Biochemist: The target is the molybdopterin synthase catalytic subunit from Sphingomonadales: MIDARIQAGDFEPGRQLQRLEELGAGAIASMTIVLRAAADVREVQIDHYPALARNVLARIAAEAETRFGLSGIILIHRHGLLAPGDRIALAAATSADPKAALDGCAFLSESLGKTAPFWRKDVKEDGSAVWR

The starting nanobody, numbered sequentially along its chain, is: QWQLVESGGGLVQAGGSLRLSCTASGFVLDGFFEGWYRQTAGNEREWVAGIMGNGADYYADSVKGRFTISRDNAKNTVYLQMNSLKPEDTAVYYCTAPMLKTSTYLKKYWGQGTPVTVSS

Predicted complex (target, then binder):
């Protein structure tokens, strides 16, 4: 199973992990990414190009599945208007081998932050904004 | 310590061509997503084109068929070939690359920009 999604709305990590439990592979590893920002940032805007972002997430998931032999993958990345402290992304992996699940999850979460084509604008309390 | 430097901008007549270059120093453009943005006066930056490590390229609808992105790994450089230029392509063009070593989620390297003016 591979489920790679881009969405504006929040997600429930626990419900996503239950979907992986139902596969019965054995071990599950996950990483929830929570937005952090400087104290003077009021909101964070995440832009993307949908077709590009879908293709990149699919590539990341396919590479992880092959490299680590994963039985299931969930990737979720949010876009749009967020606040510091909001969940922004989930990378979760399952395998019969606990080490494969851990290593696969690490690869997935690093790939989201480093290679996924999302652009971040921080909007400060005074209304000024900085593209990161 | 690190730099992205755009070059190749200038003044050109409508229908003309320019090739922009973006060279990285202090880090390697090595198979992650690189891209080009542009910004017109008084507006937000808008995405123009992007290239993935496997060579797959993507374009905004407004430039598709006219612009081509490419990468030369030996020169640590990304190019944007701009053909059939229109006055609406007038903007400052910025290149970007993902910042792989950072504590700020989704941070990018940004260049200083190269201006392009297309006269009618």
């Amino acid at each position: 199973m591979i489920d790679a999604r881009i969405q504006a709305g929040d997600f429930e990590p626990g419900r996503q992990l239950q979907r992986l439990e139902e596969l019965g592979a054995g071990a599950i590893a996950s990483m929830t990414i929570v937005l952090r920002a400087a104290a003077d940032v009021r909101e964070v805007q995440i832009d993307h190009y949908p077709a590009l972002a879908r293709n990149v997430l699919a590539r990341i998931a396919a590479e992880a599945e092959t490299r680590f032999g994963l039985s299931g993958i969930i990737l979720i990345h949010r876009h749009g208007l967020l606040a510091p402290g909001d969940r922004i992304a989930l990378a979760a992996a399952t395998s019969a081998d606990p080490k494969a699940a851990l290593d696969g999850c690490a690869f997935l979460s690093e790939s989201l932050g480093k290679t996924a084509p999302f652009w971040r604008k921080d909007v400060k309390e005074d209304g000024s904004a900085v593209w990161r | 310590q690190w730099q992205l430097v755009e070059s190749g901008g200038g003044l050109v007549q409508a229908g003309g061509s320019l090739r922009l270059s973006c060279t990285a120093s202090g880090f390697v453009l090595d198979g992650f997503f690189e891209g080009w943005y542009r910004q017109t006066a008084g507006n937000e930056r808008e995405w123009v084109a992007g290239i993935m490590g496997n060579g797959a390229d993507y374009y905004a609808d407004s430039v598709k068929g006219r612009f081509t992105i490419s990468r030369d790994n030996a020169k640590n450089t990304v190019y944007l070939q701009m053909n059939s230029l229109k006055p609406e392509d007038t903007a400052v063009y910025y290149c970007t690359a993902p910042m792989l070593k950072t504590s700020t989620y989704l941070k990018k390297y940004w260049g200083q920009g190269t201006p392009v003016t297309v006269s009618s």

Structural biologist: Every structure and binding outcome here is a prediction, with no experimental measurement behind it.

Biochemist: How does the nanobody change F33L, in CDR1, affect the bound state?

Structural biologist: Its predicted stability is about the same. F33 rests against target L52, P117 and W119, whereas the smaller leucine keeps only P117. The ring's extra reach seems dispensable. The starting design remains the incumbent, our best so far.

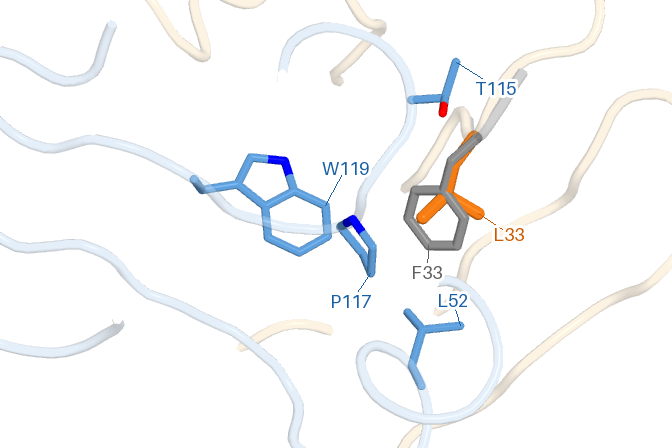
F33L is shown with the old side chain gray, the new one orange, and target L52, T115, P117 and W119 blue. Here and below, any dashes link polar atoms that lie close in one sampled model; a bond that most other predictions lack is treated as absent in the text.

Biochemist: Does the variant with P98I and L106K, both in CDR3, outperform the incumbent?

Structural biologist: No, it is predicted to do far worse. P98 grazes target K114, and L106 lies against target I46, F118 and R120. The variant cannot be placed reliably, so its contacts are unknown. A charge in that largely nonpolar patch could hurt, as could losing proline's rigidity, but this pair cannot separate the two.

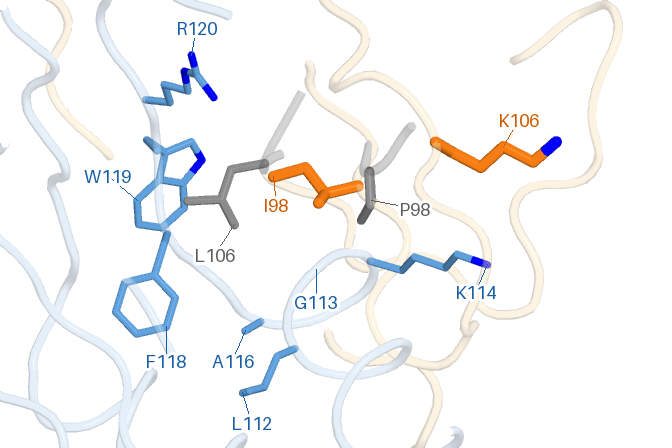
P98I and L106K are overlaid on the earlier pose, near target K114, F118 and R120.

Biochemist: Which should bind more tightly, the incumbent or a variant with F32H in CDR1 and A56P in CDR2?

Structural biologist: The variant, by prediction. F32 only leans on target T115, while histidine hydrogen-bonds to it. A56 has no lasting contact, but proline meets target R59, which also gains a backbone hydrogen bond with binder N54. Either change could be responsible, and both carry forward in the new incumbent.

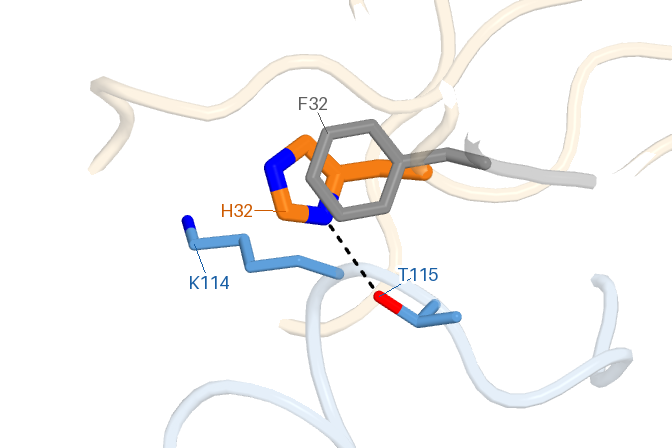
F32H is shown beside target K114 and T115.

Biochemist: If Y105K and K107R are made in CDR3, does binding suffer?

Structural biologist: Yes, predicted binding suffers badly. Y105 nestles among target I33, H77, I88, L112 and G113, and hydrogen-bonds to H77. Lysine keeps only the backbone hydrogen bond with target R120, while binder L106 shifts its contacts toward target H77 and I88. Position 107 remains positive beside target R132, so I suspect mainly the lost ring.

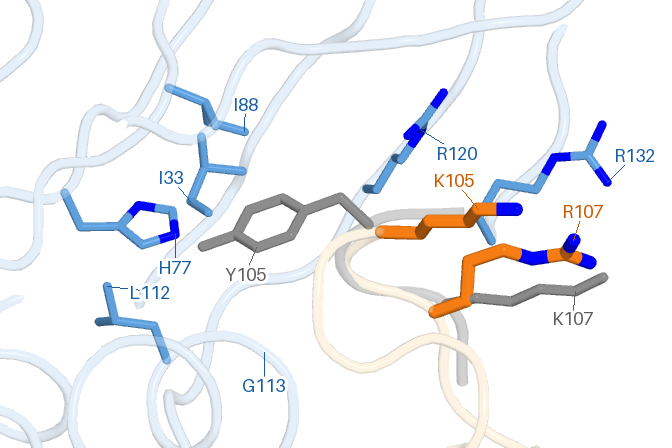
Y105K and K107R are shown with target I33, H77, I88, R120 and R132.

Biochemist: What does P98Q alone do to the bound state?

Structural biologist: It greatly destabilises the modelled complex. In the incumbent, P98 sits against target K114; with glutamine, no dependable arrangement emerges. Proline restricts the backbone and may hold the base of CDR3 in shape, though that is an inference.

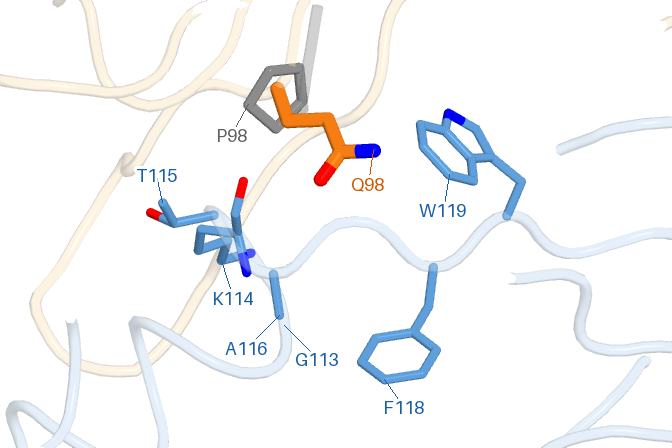
P98Q is overlaid on the earlier pose, near target K114, T115 and F118.

Biochemist: Is it fair to say that Y58L, in CDR2, beats the incumbent?

Structural biologist: No, it is predicted to underperform. Y58 lies along a target helix at L52, N55 and V56, hydrogen-bonding to N55. Leucine touches target L52, N55 and R59 but gives up V56 and that bond, and neighbouring contacts with R59 rearrange. The helix seems to suit a broad ring with a polar tip.

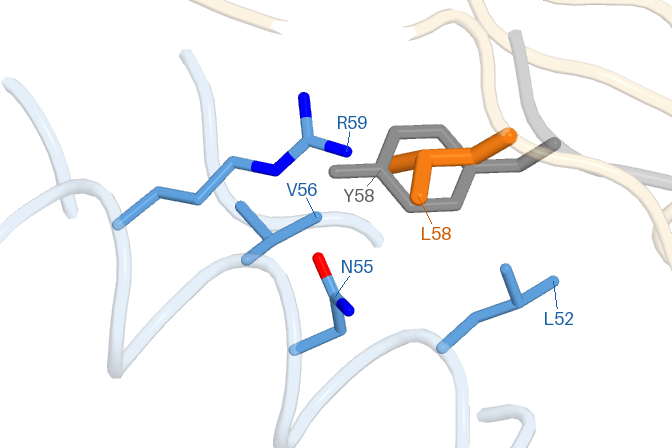
Y58L is shown against target L52, N55, V56 and R59.

Biochemist: Compare N54E, also in CDR2, with the incumbent. Which is expected to bind more tightly?

Structural biologist: The N54E variant is, and it becomes the incumbent. The local contacts don't explain why: N54 has a backbone hydrogen bond with target R59, while glutamate has no persistent partner in this model. Attraction to that arginine from a distance is possible. In the framework, binder E44 and R45 gain hydrogen bonds with target Q45 and W119 respectively, although E44 also nears the negative target D47 and some packing is lost elsewhere.

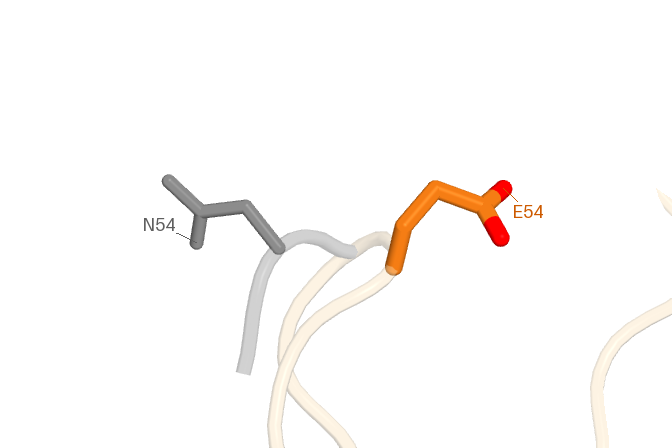
N54E is shown with the old binder overlaid on the new pose and no target residue close enough to draw.

Biochemist: Would K108Q, in CDR3, cost any binding?

Structural biologist: No, predicted binding holds steady. K108 hydrogen-bonds to the backbone of target F118 and rests on target W119. Glutamine merely brushes those residues and target R132, and binder R45 loses its backbone bond with W119. These contacts appear to add little, but the incumbent keeps its lysine.

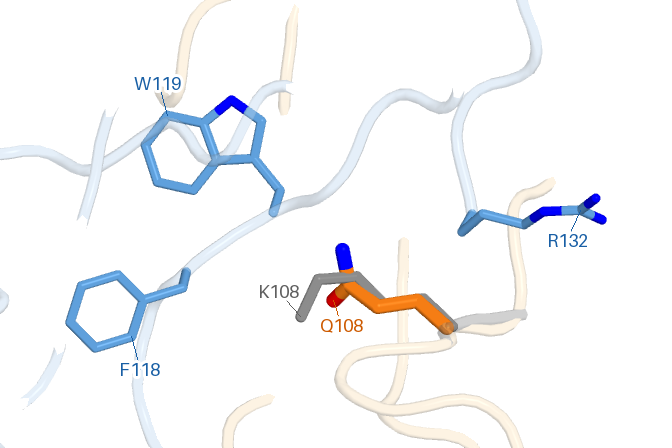
K108Q is shown with target F118, W119 and R132.

Biochemist: How would you characterise the effect of Y105K by itself?

Structural biologist: The computed bound state is severely destabilised. Tyrosine fills the pocket around target I33, I88 and L112, and with lysine there is no trustworthy pose. So this change is damaging even without K107R, probably because a flexible, charged chain is a poor substitute for a ring among hydrophobic residues.

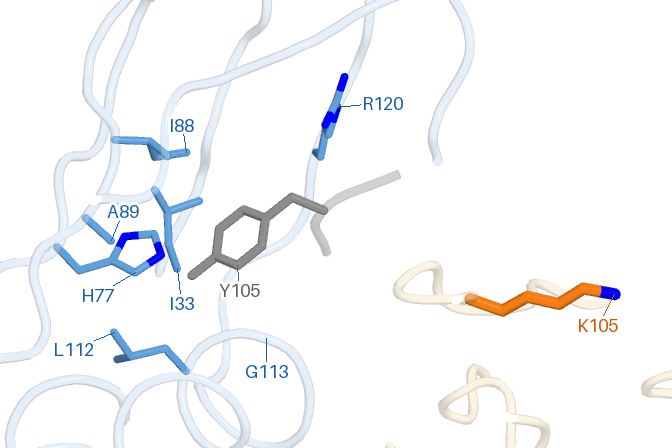
Y105K is overlaid on the earlier pose, among target I33, H77, I88 and L112.

Biochemist: Does the neighbouring change, L106W, outperform the incumbent?

Structural biologist: No, it falls far behind in the predictions. Leucine fits against target I46 and F118. Tryptophan instead contacts target H77 and I88 and hydrogen-bonds to H77. Binder Y105 loses its packing on that histidine, and binder Y58 loses its hydrogen bonds to target N55 and R59. The bulky indole may intrude on Y105's pocket and disturb the wider fit.

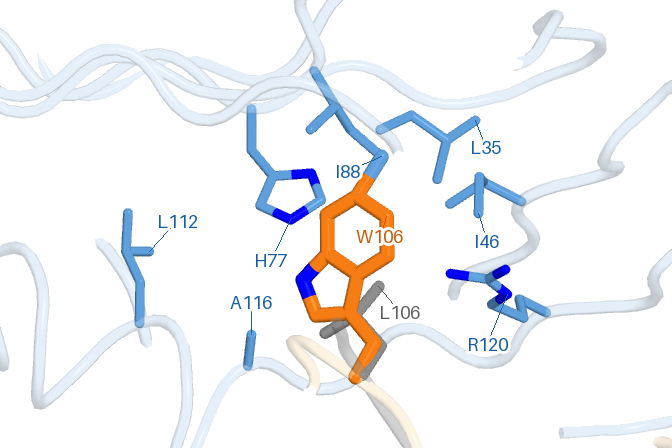
L106W is shown with target I46, H77, I88 and R120.

Biochemist: Between Y105E and the incumbent, which should hold the target more tightly?

Structural biologist: The incumbent, by a wide predicted margin. Glutamate replaces the ring that fills the pocket beside target H77, and no reliable placement results. Since both charges fare badly at 105, the problem is probably lost nonpolar bulk and the cost of burying either charge.

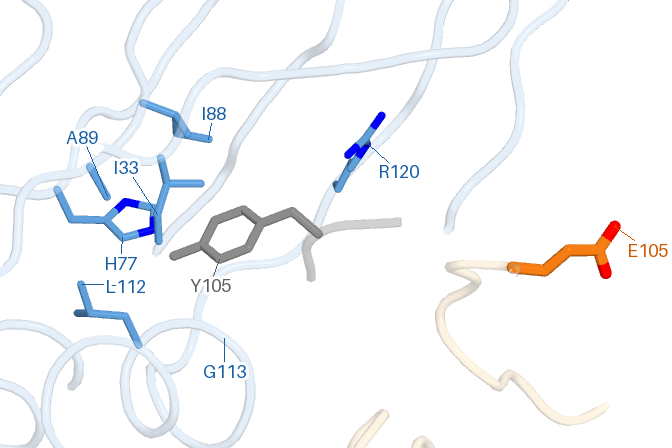
Y105E is overlaid on the earlier pose, among target I33, H77, I88 and L112.

Biochemist: If L106I is made, does binding suffer?

Structural biologist: Yes, heavily, according to the prediction. Isoleucine keeps leucine's contacts with target I46 and F118 and adds target W119 and R120, so local contacts don't account for it. Farther off, some contacts appear, but binder E44 and R45 lose their hydrogen bonds with target Q45 and W119. Branching next to the backbone may alter how the loop seats the nanobody.

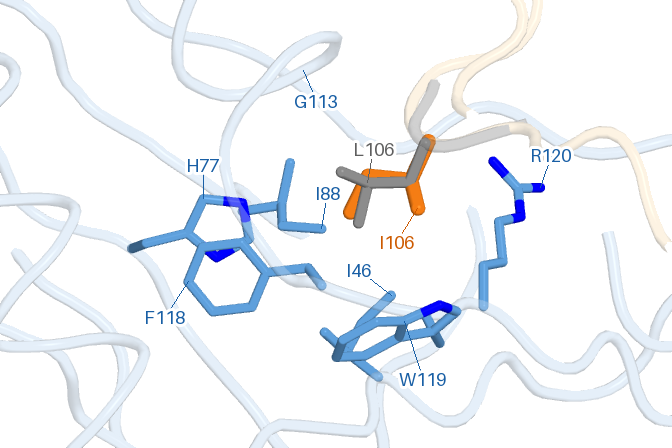
L106I is shown with target I46, F118, W119 and R120.

Biochemist: What is the impact of K107A, in CDR3, on the bound state?

Structural biologist: It is predicted to be stabilised, making this the new incumbent. K107 puts a positive charge close to target R132, which is also positive. Alanine is neutral and only skims that arginine. With no new bond appearing, relief of repulsion is the likely explanation.

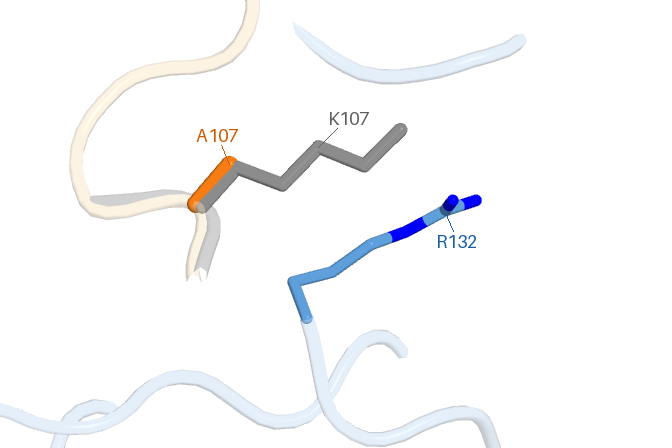
K107A is shown beside target R132.

Biochemist: On this background, does Y58L outperform the incumbent?

Structural biologist: No, here its predicted binding is far worse. Y58 now hydrogen-bonds to both target N55 and R59, besides covering L52, N55 and V56 on that helix. Leucine retains only L52. The penalty may be larger than before because the tyrosine is doing more and the leucine replaces less of it.

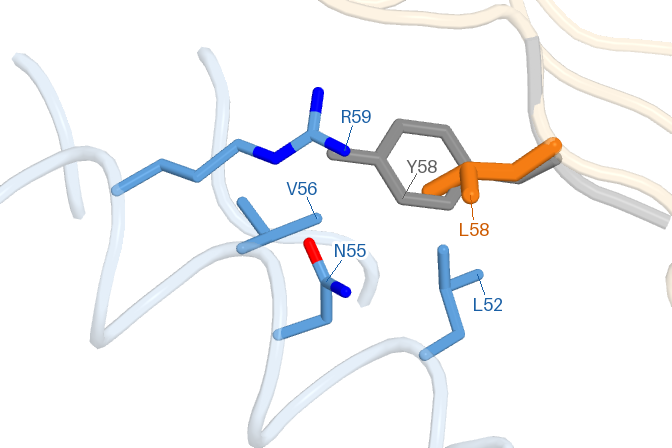
Y58L is shown alongside target L52, N55, V56 and R59.

Biochemist: And between Y58R and the incumbent, which is the tighter predicted binder?

Structural biologist: The incumbent, by a long way. Arginine also keeps only target L52, reproducing neither of tyrosine's hydrogen bonds, and the framework bonds with target Q45 and W119 disappear. Length and polarity apparently cannot replace the ring, and a positive charge near target R59 may add to the cost.

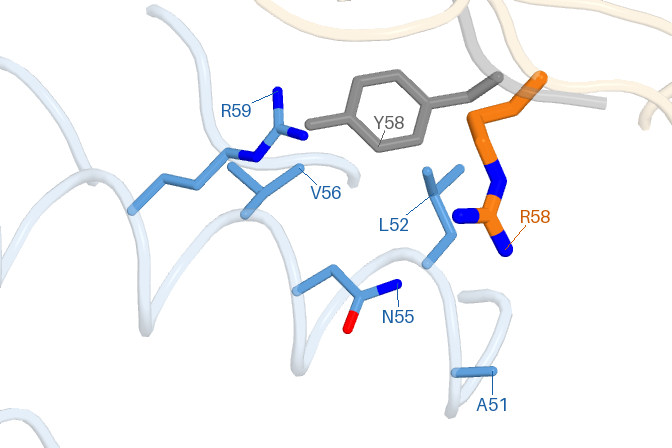
Y58R is shown with target A51, L52, N55, V56 and R59.

Biochemist: Would binding suffer with Y105F?

Structural biologist: No, it is expected to stay about level. Without the hydroxyl, the ring loses its contacts with target H77, but it keeps target I33, I88, L112 and G113 and adds A89. The backbone bond with target R120 survives too. This suggests that the ring matters much more than its hydroxyl. The incumbent retains tyrosine.

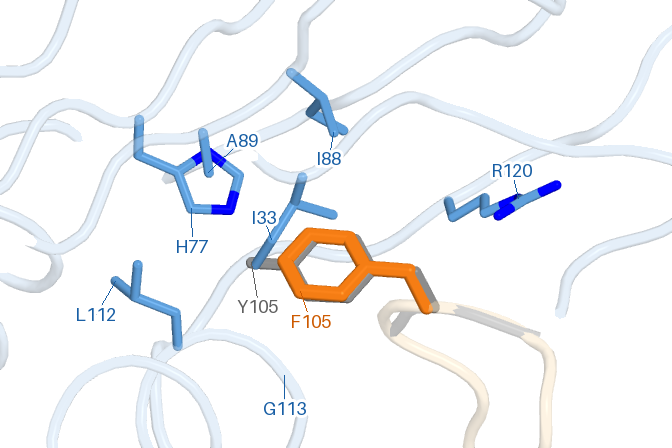
Y105F is shown among target I33, H77, I88, A89 and L112.

Biochemist: How do E54Q and L106Y together affect the bound state?

Structural biologist: They strongly destabilise it in the model. On this background, glutamate and glutamine at 54 both make a backbone hydrogen bond with target R59. Tyrosine at 106 keeps target F118 but leaves I46 for H77, L112 and G113, which line the target pocket used by binder Y105. Like tryptophan, it hydrogen-bonds to H77. Crowding is plausible, though losing the charge at 54 could contribute.

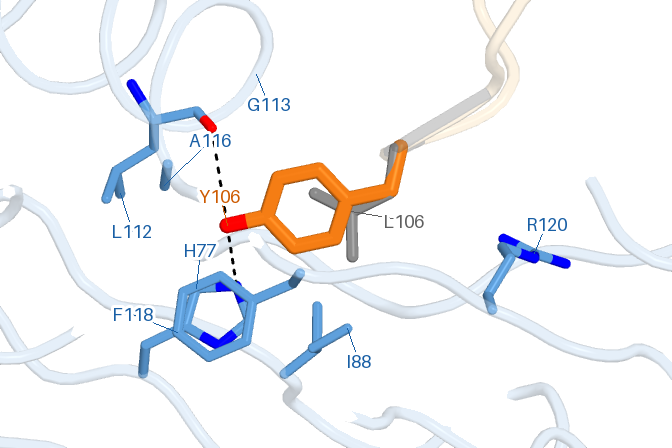
L106Y is shown with target H77, L112, G113 and F118.

Biochemist: Which design ranks highest overall?

Structural biologist: The one carrying F32H, N54E, A56P and K107A, which has a confidently modelled interface and is predicted to bind far better than the start: QWQLVESGGGLVQAGGSLRLSCTASGFVLDGHFEGWYRQTAGNEREWVAGIMGEGPDYYADSVKGRFTISRDNAKNTVYLQMNSLKPEDTAVYYCTAPMLKTSTYLAKYWGQGTPVTVSS

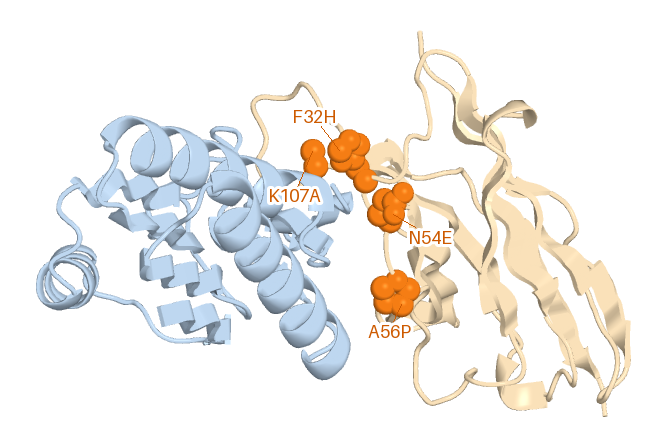
The final complex has the target pale blue, the binder pale orange, and side chains that differ from the start as orange spheres.

Biochemist: So what does this target want from a binder?

Structural biologist: In CDR3, the predictions favor an aromatic ring at 105, tyrosine or phenylalanine, for the pocket around target I33, I88 and L112. They favor leucine specifically at 106, against target I46 and F118, proline at 98, and a small neutral residue at 107, near target R132.

In CDR2, they favor tyrosine at 58, along the target helix from L52 to R59, and glutamate at 54, for reasons the contacts leave unclear. Binder H32 and P56 are supported only as a pair. Framework Y37 and W47 sit against target W119, though no variant tests them, while binder position 33 tolerates leucine and 108 tolerates glutamine.

The predictions argue against a charge at 105, a large ring or isoleucine at 106, glutamine at 98, leucine or arginine at 58, and a positive side chain at 107.